# Designing a minibinder against a Flavobacterium PIN family toxin

The target was a putative toxin-antitoxin system toxin component, PIN family, from Flavobacterium sp.

Target sequence: MQNLIMQRSSYVLDTNIWISAIISNSFYDLAKIILDHNLKIFICPEMILELEDVLKRSKFKKYLKNTIPFYISEIQKICILEFSETKYNEAPDKDDNYLYDICIETKSILVTGDKLLLTYISNPLVITISRNDFFKLISRL

Starting binder: MDKRIMQAWLNEPDFREAAHIVKERGARRGDRAALREARRGLRRALEALARRLRLSPEEIDELVDEALEYLVRRAQ

Predicted complex (target, then binder):
């Protein structure tokens, strides 16, 4: 059941998952997992813009092994670009609406380490799993 | 909107700067001069790609208008 669900499901990775992989020098490890398992990962323009905005912060500069344009380009090659035309306003924090909107639009599972998103039970429109549960499920493929 | 065009366009620094201008000045503050500045940036970014993407001037105008509308809607 879980292996079949993982293979047929699509995902949105919280932008912090990408940032964490970049600053911890595990970007290629994440990319390889996605490509080797043919995972369907959606990304929207807002996520690309947020990634650039965060990575430009001075506190991250010393951790970047490649340029920001490099990471943006590679993420777009790994992921499937989609647009959300509708604003659903369903996230527990309005700053997370861009994640919820693309998840609802693409019927994707949200992968995140954010405890607020993981425990938000009043909005069943977006199935949310932890970062650790996501990687644990993939390790069994 | 054509996803292959947007994918190339998102890689252009002028596109991302225009998007920032829309979010922080155009939509948030209702700054019409900022929206005109953003439109010019969007156009510059797409014109840099026009030969590769085989875009006519008319197609460029339409795509710039569509992208600006999208960015304003998402910033609100």
């Amino acid at each position: 059941m879980q292996n079949l669900i993982m293979q047929r499901s699509s995902y949105v990775l919280d932008t912090n998952i990408w940032i964490s992989a970049i600053i911890s020098n595990s970007f290629y490890d994440l990319a390889k997992i996605i490509l080797d398992h043919n995972l369907k990962i959606f990304i929207c323009p807002e996520m690309i813009l947020e990634l650039e905005d965060v990575l430009k912060r001075s506190k991250f500069k010393k951790y970047l092994k490649n340029t920001i344009p490099f990471y943006i380009s590679e993420i777009q090659k790994i992921c499937i670009l989609e647009f959300s035309e509708t604003k659903y306003n369903e996230a527990p924090d309005k700053d997370d609406n861009y994640l919820y909107d693309i998840c609802i639009e693409t019927k994707s599972i949200l992968v995140t380490g954010d405890k607020l998103l993981l425990t938000y039970i009043s909005n069943p429109l977006v199935i949310t799993i932890s970062r650790n549960d996501f990687f644990k499920l993939i390790s069994r493929l | 909107m054509d996803k292959r065009i947007m994918q190339a366009w998102l890689n252009e620094p002028d596109f991302r700067e225009a998007a920032h201008i829309v979010k922080e000045r155009g939509a948030r503050r209702g700054d019409r001069a900022a929206l005109r500045e953003a439109r010019r940036g969007l156009r510059r970014a797409l014109e840099a790609l026009a030969r590769r993407l085989r875009l006519s001037p008319e197609e460029i105008d339409e795509l710039v208008d569509e992208a600006l509308e999208y960015l304003v809607r998402r910033a609100q």

Nothing was measured in the lab: every structure and outcome here was computed.

## Helix 1 and the C-terminal end

The first candidate combined N11Q, A27V and A67V. Binder N11, in helix 1, had hydrogen-bonded to target Q76, while neither alanine had a steady contact. The predicted effect on binding was neutral, so the starting design remained the current lead. Q11 only brushed target S73 and Q76, and the valines stayed clear of the target, suggesting that the N11 hydrogen bond was dispensable.

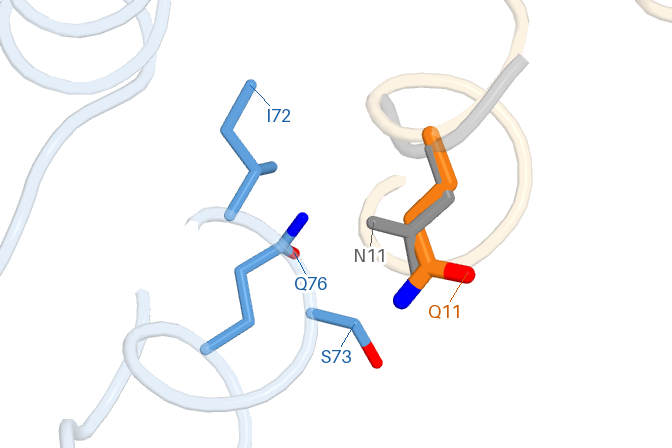
Binder swap N11Q beside target I72, S73 and Q76, with the old side chain gray, the new one orange and target residues blue. Throughout, dashed lines are the polar contacts of just the one model drawn; some don't hold up in repeat predictions, and the text doesn't count them.

R74E changed a helix 4 arginine that had packed against target E46 and D101, formed salt bridges with both and hydrogen-bonded to the target's T86 backbone. The variant was expected to bind far less tightly than the current lead. No reliable bound arrangement emerged, probably because a negative charge now faced the carboxylates that had held the arginine.

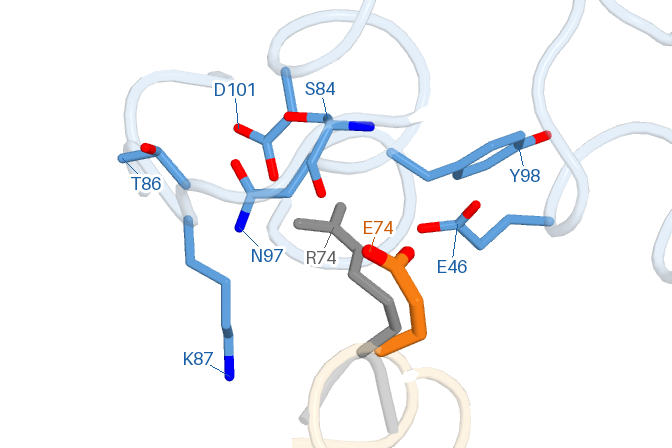
R74E laid onto the earlier design's pose, near target E46, T86 and D101.

Next came Q7N, N11Q and L63Q together. Binder Q7 had packed on target L81 and hydrogen-bonded to the backbone of target Q76, N11 had bonded to that same glutamine, and L63 had no lasting contact. With these swaps, binding would probably be improved, and the candidate became the current lead. N7 kept the L81 packing and engaged target Q76 through both backbone and side-chain hydrogen bonds. Q11 again only grazed the target, and Q63 stayed away. The shorter residue at position 7 may have fitted better, but no swap was isolated.

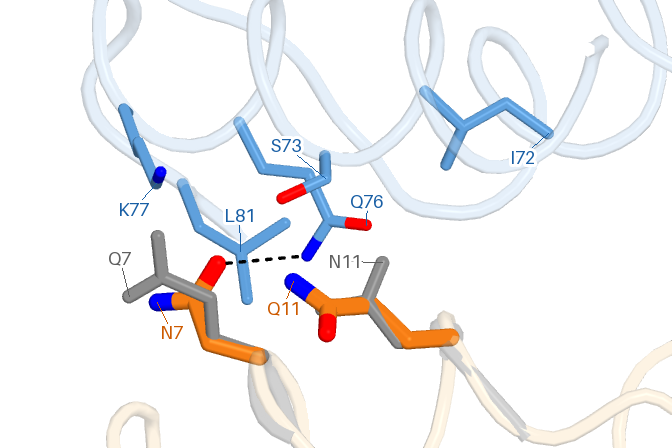
Q7N and N11Q near target S73, Q76 and L81.

Q76R altered the binder's own C-terminal glutamine, which had made a backbone hydrogen bond to target K87. Its computed effect was neutral, and it was not kept. R76 made the same bond, as might be expected of a main-chain contact.

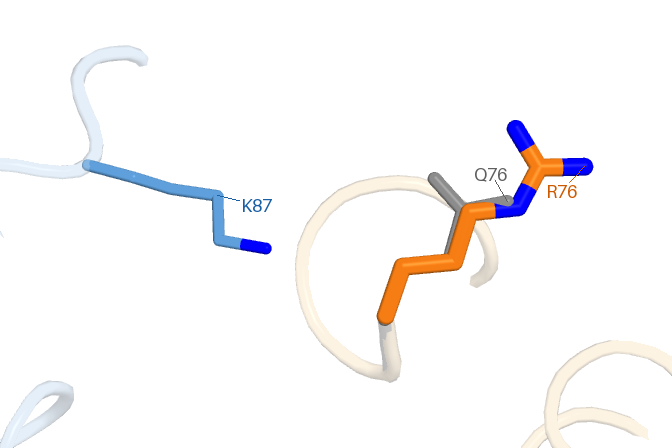
Binder swap Q76R beside target K87.

Another candidate joined K23Y, R73T and R74D. Binder K23 had no steady partner, R73 had formed a salt bridge with target E85 and hydrogen bonds along that loop, and R74 had bridged target E46 and D101. The variant was predicted to bind much more weakly than the current lead. The model could not place it with confidence. An acid at position 74 probably caused repulsion again, though the swaps' separate shares were unknown.

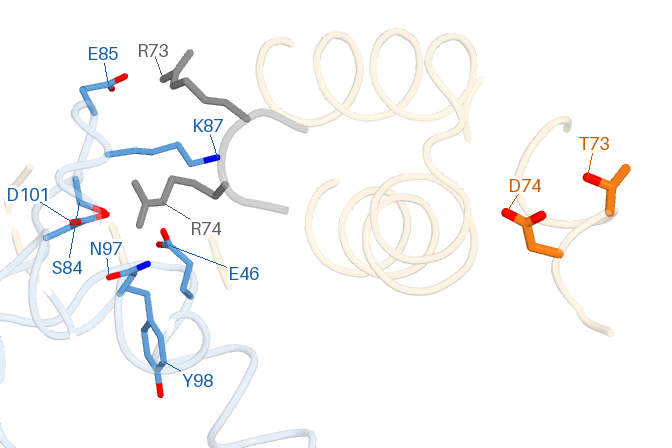
R73T and R74D laid onto the earlier design's pose, near target E46, E85, K87 and D101.

## The N-terminal face

L10V shortened a binder leucine that had packed on target P45, I48 and L81. Binding would probably be compromised by this swap, which was dropped. V10 reached only I48, and new packing by binder Q11 and H20 did not make up for it. Valine was apparently too short to span this hydrophobic patch.

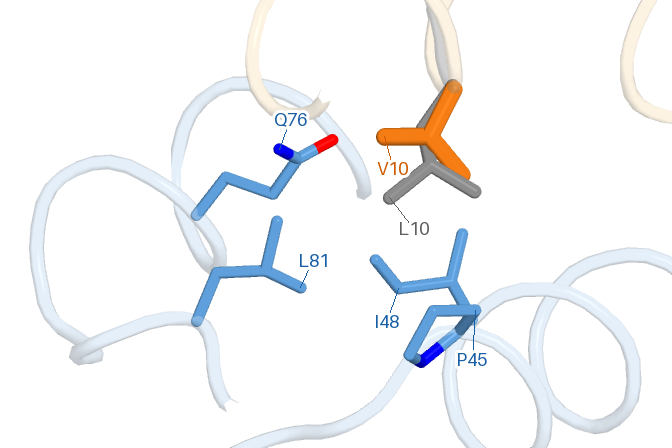
L10V among target P45, I48, Q76 and L81.

K3E reversed the charge of a binder lysine that had formed a salt bridge with target E82 and rested on F83. The modelled effect on binding was detrimental. E3 still lay against F83 but brought its negative charge close to E82, likely turning attraction into repulsion.

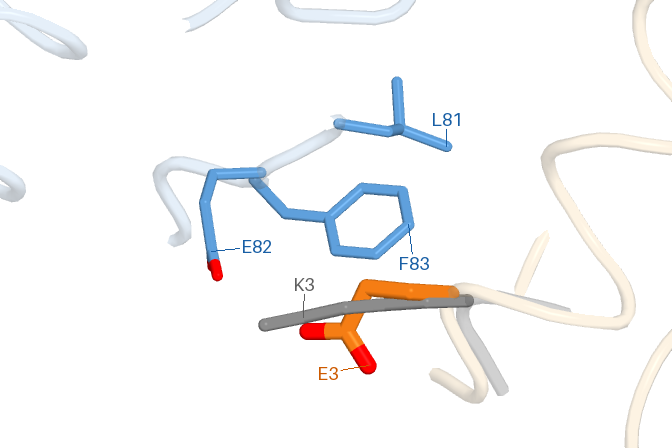
K3E beside target L81, E82 and F83.

M1F replaced the binder's N-terminal methionine, which had packed on target F83. The variant was expected to bind far less tightly than the current lead. F1 also packed on F83, and binder R74 lost its hydrogen bond to the target's S84 backbone. A rigid ring may have fitted less well than a flexible chain, but these contacts did not account for so large a drop.

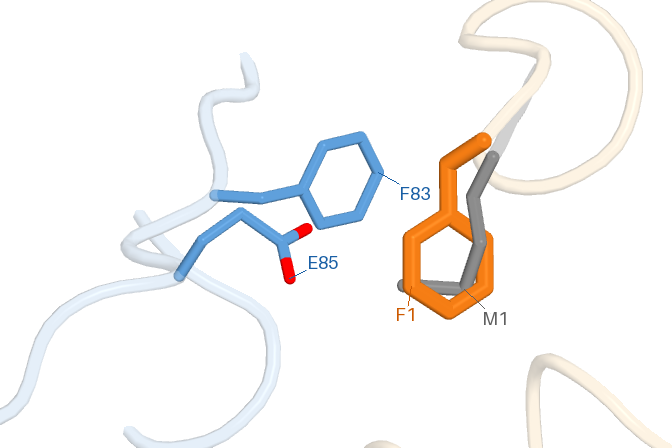
M1F near target F83 and E85.

N7T changed the binder asparagine that had hydrogen-bonded to target Q76 and packed on L81. Binding would probably be untouched, so the current lead kept N7. T7 retained the backbone bond and packed on Q76, giving up the side-chain bond and the L81 contact. Either small polar residue seemed to serve here.

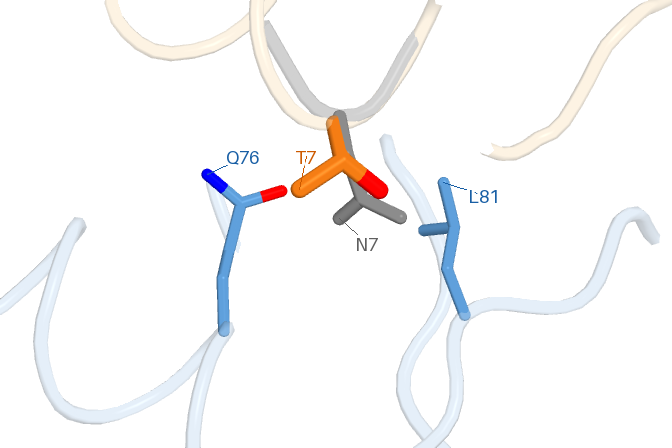
N7T beside target Q76 and L81.

L10N revisited the binder leucine lying on target P45, I48 and L81. The predicted effect was strongly detrimental. No dependable complex was found. Asparagine is close to leucine in size, so the likely cost was burying a polar amide against nonpolar side chains, which would also explain why valine did less harm.

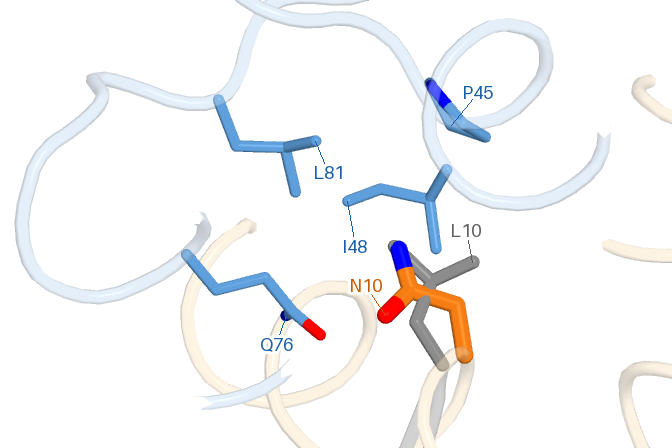
L10N laid onto the earlier design's pose, among target P45, I48 and L81.

## Helices 2 and 4

Y70W enlarged a helix 4 tyrosine that had packed on target P45, E46 and F83 and hydrogen-bonded to E46. The variant was predicted to bind far more weakly than the current lead. W70 still touched P45 and E46 but lost F83 and the hydrogen bond. Binder R73 also let go of target E85, and R74 of the S84 backbone. The bulkier ring, lacking a hydroxyl, probably unsettled this whole stretch.

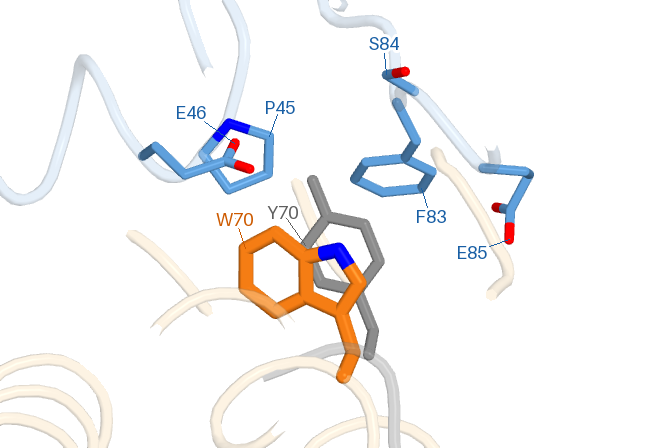
Y70W near target P45, E46, F83, S84 and E85.

A19L changed a helix 2 alanine that had sat against target L49. With this swap, binding would probably be compromised. L19 reached both L49 and P45, but binder R16 came off L49, and Y70 lost its P45 packing and traded its E46 hydrogen bond for one to the target's S84 backbone. The leucine seemed to crowd its neighbors out.

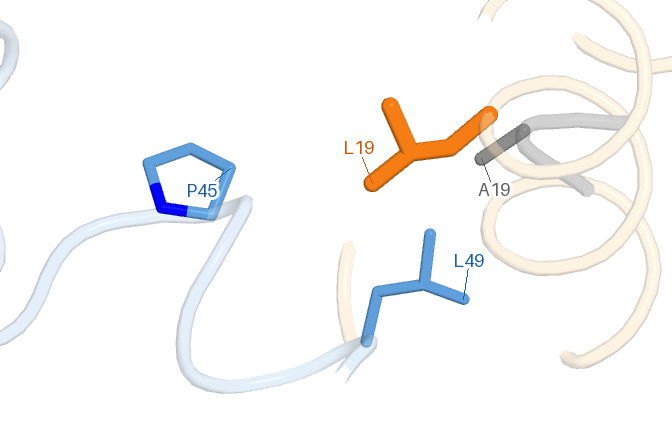
A19L beside target P45 and L49.

P13Q replaced a helix 2 proline that had no steady target contact. The computed effect on binding was favorable, and this candidate became the current lead. Q13 did not engage the target either, but binder K23 gained a salt bridge to target E50, and Y70 a hydrogen bond to the target's S84 backbone. Removing the proline may have let helix 2 settle differently.

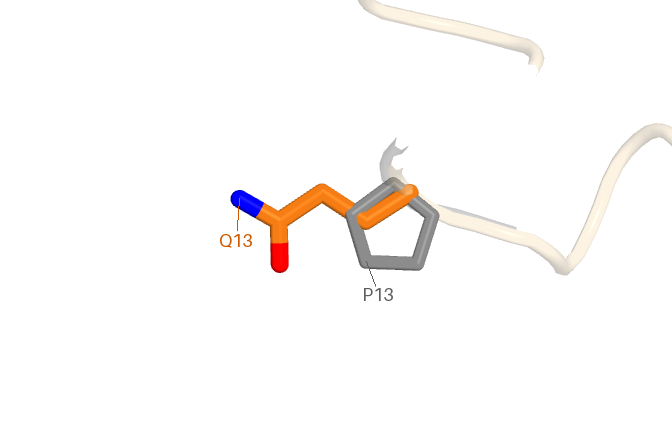
P13Q, with no target residue close enough to be drawn.

R29K changed another helix 2 residue with no lasting hold on the target. The variant was expected to bind about as well as the current lead and was set aside. K29 also stayed clear, while the bridge from binder K23 to target E50 disappeared and binder Q76 bonded to target K87. A swap that preserved charge away from the interface presumably mattered little.

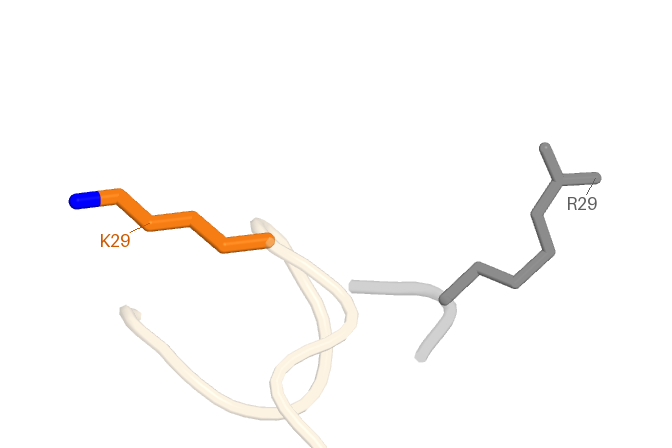
R29K with the old binder laid onto the new pose and no target residue close enough to be drawn.

Y70A removed the binder ring that had packed on target P45, E46 and F83 and hydrogen-bonded to E46 and the S84 backbone. Binding would probably be severely compromised. No trustworthy pose remained. Taken with the tryptophan result, this suggested that the site depended on tyrosine's particular size and hydroxyl.

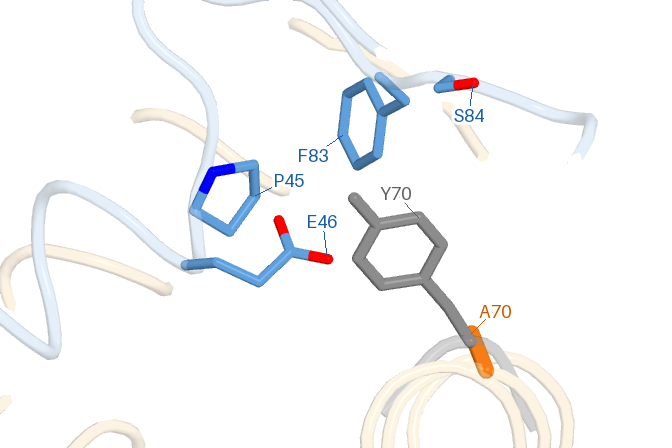
Y70A near target P45, E46, F83 and S84.

L68F changed a helix 4 leucine with no steady target contact. The predicted effect was favorable, and the candidate became the current lead. F68 remained off the interface, so the contacts did not explain the gain, though altered packing within the binder was one possibility.

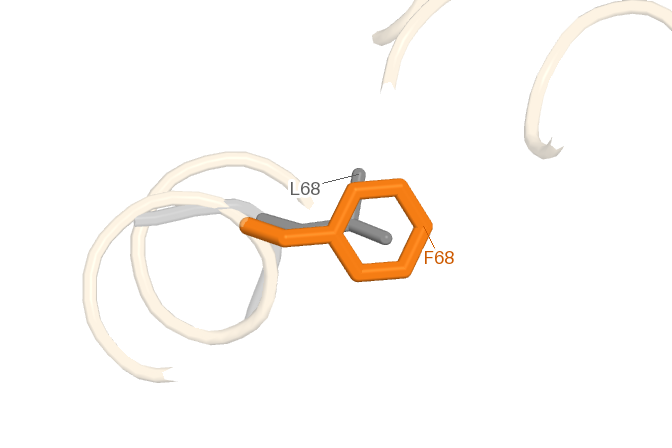
L68F, with no target residue close enough to be drawn.

## The interface as a whole

The best design carried Q7N, N11Q, P13Q, L63Q and L68F. It had a confidently modelled interface and was predicted to bind far better than the starting binder.

Final binder: MDKRIMNAWLQEQDFREAAHIVKERGARRGDRAALREARRGLRRALEALARRLRLSPEEIDEQVDEAFEYLVRRAQ

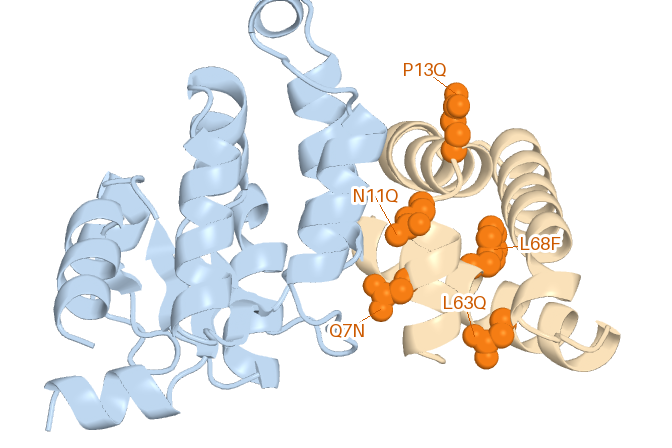
The whole final complex, with the target pale blue, the binder pale orange and side chains that differ from the start as orange spheres.

The predictions favored a binder that covered the target's hydrophobic patch with closely fitted side chains. That meant leucine at binder position 10 for target P45, I48 and L81, tyrosine at 70 for P45, E46 and F83, methionine at 1 for F83, and a small alanine at 19 for L49. Position 7 accepted asparagine or threonine beside target Q76.

Around that patch, they favored positive charges facing the target's acids: R74 for E46 and D101, and K3 for E82. Binder R73 and R16 paired with target E85 and E52, though neither was tested alone. Away from the interface, glutamine at 13 and phenylalanine at 68 were preferred. The changes to avoid were acids at binder positions 3 or 74, a shorter or polar residue at 10, a larger or much smaller one at 70, and added bulk at 1 or 19.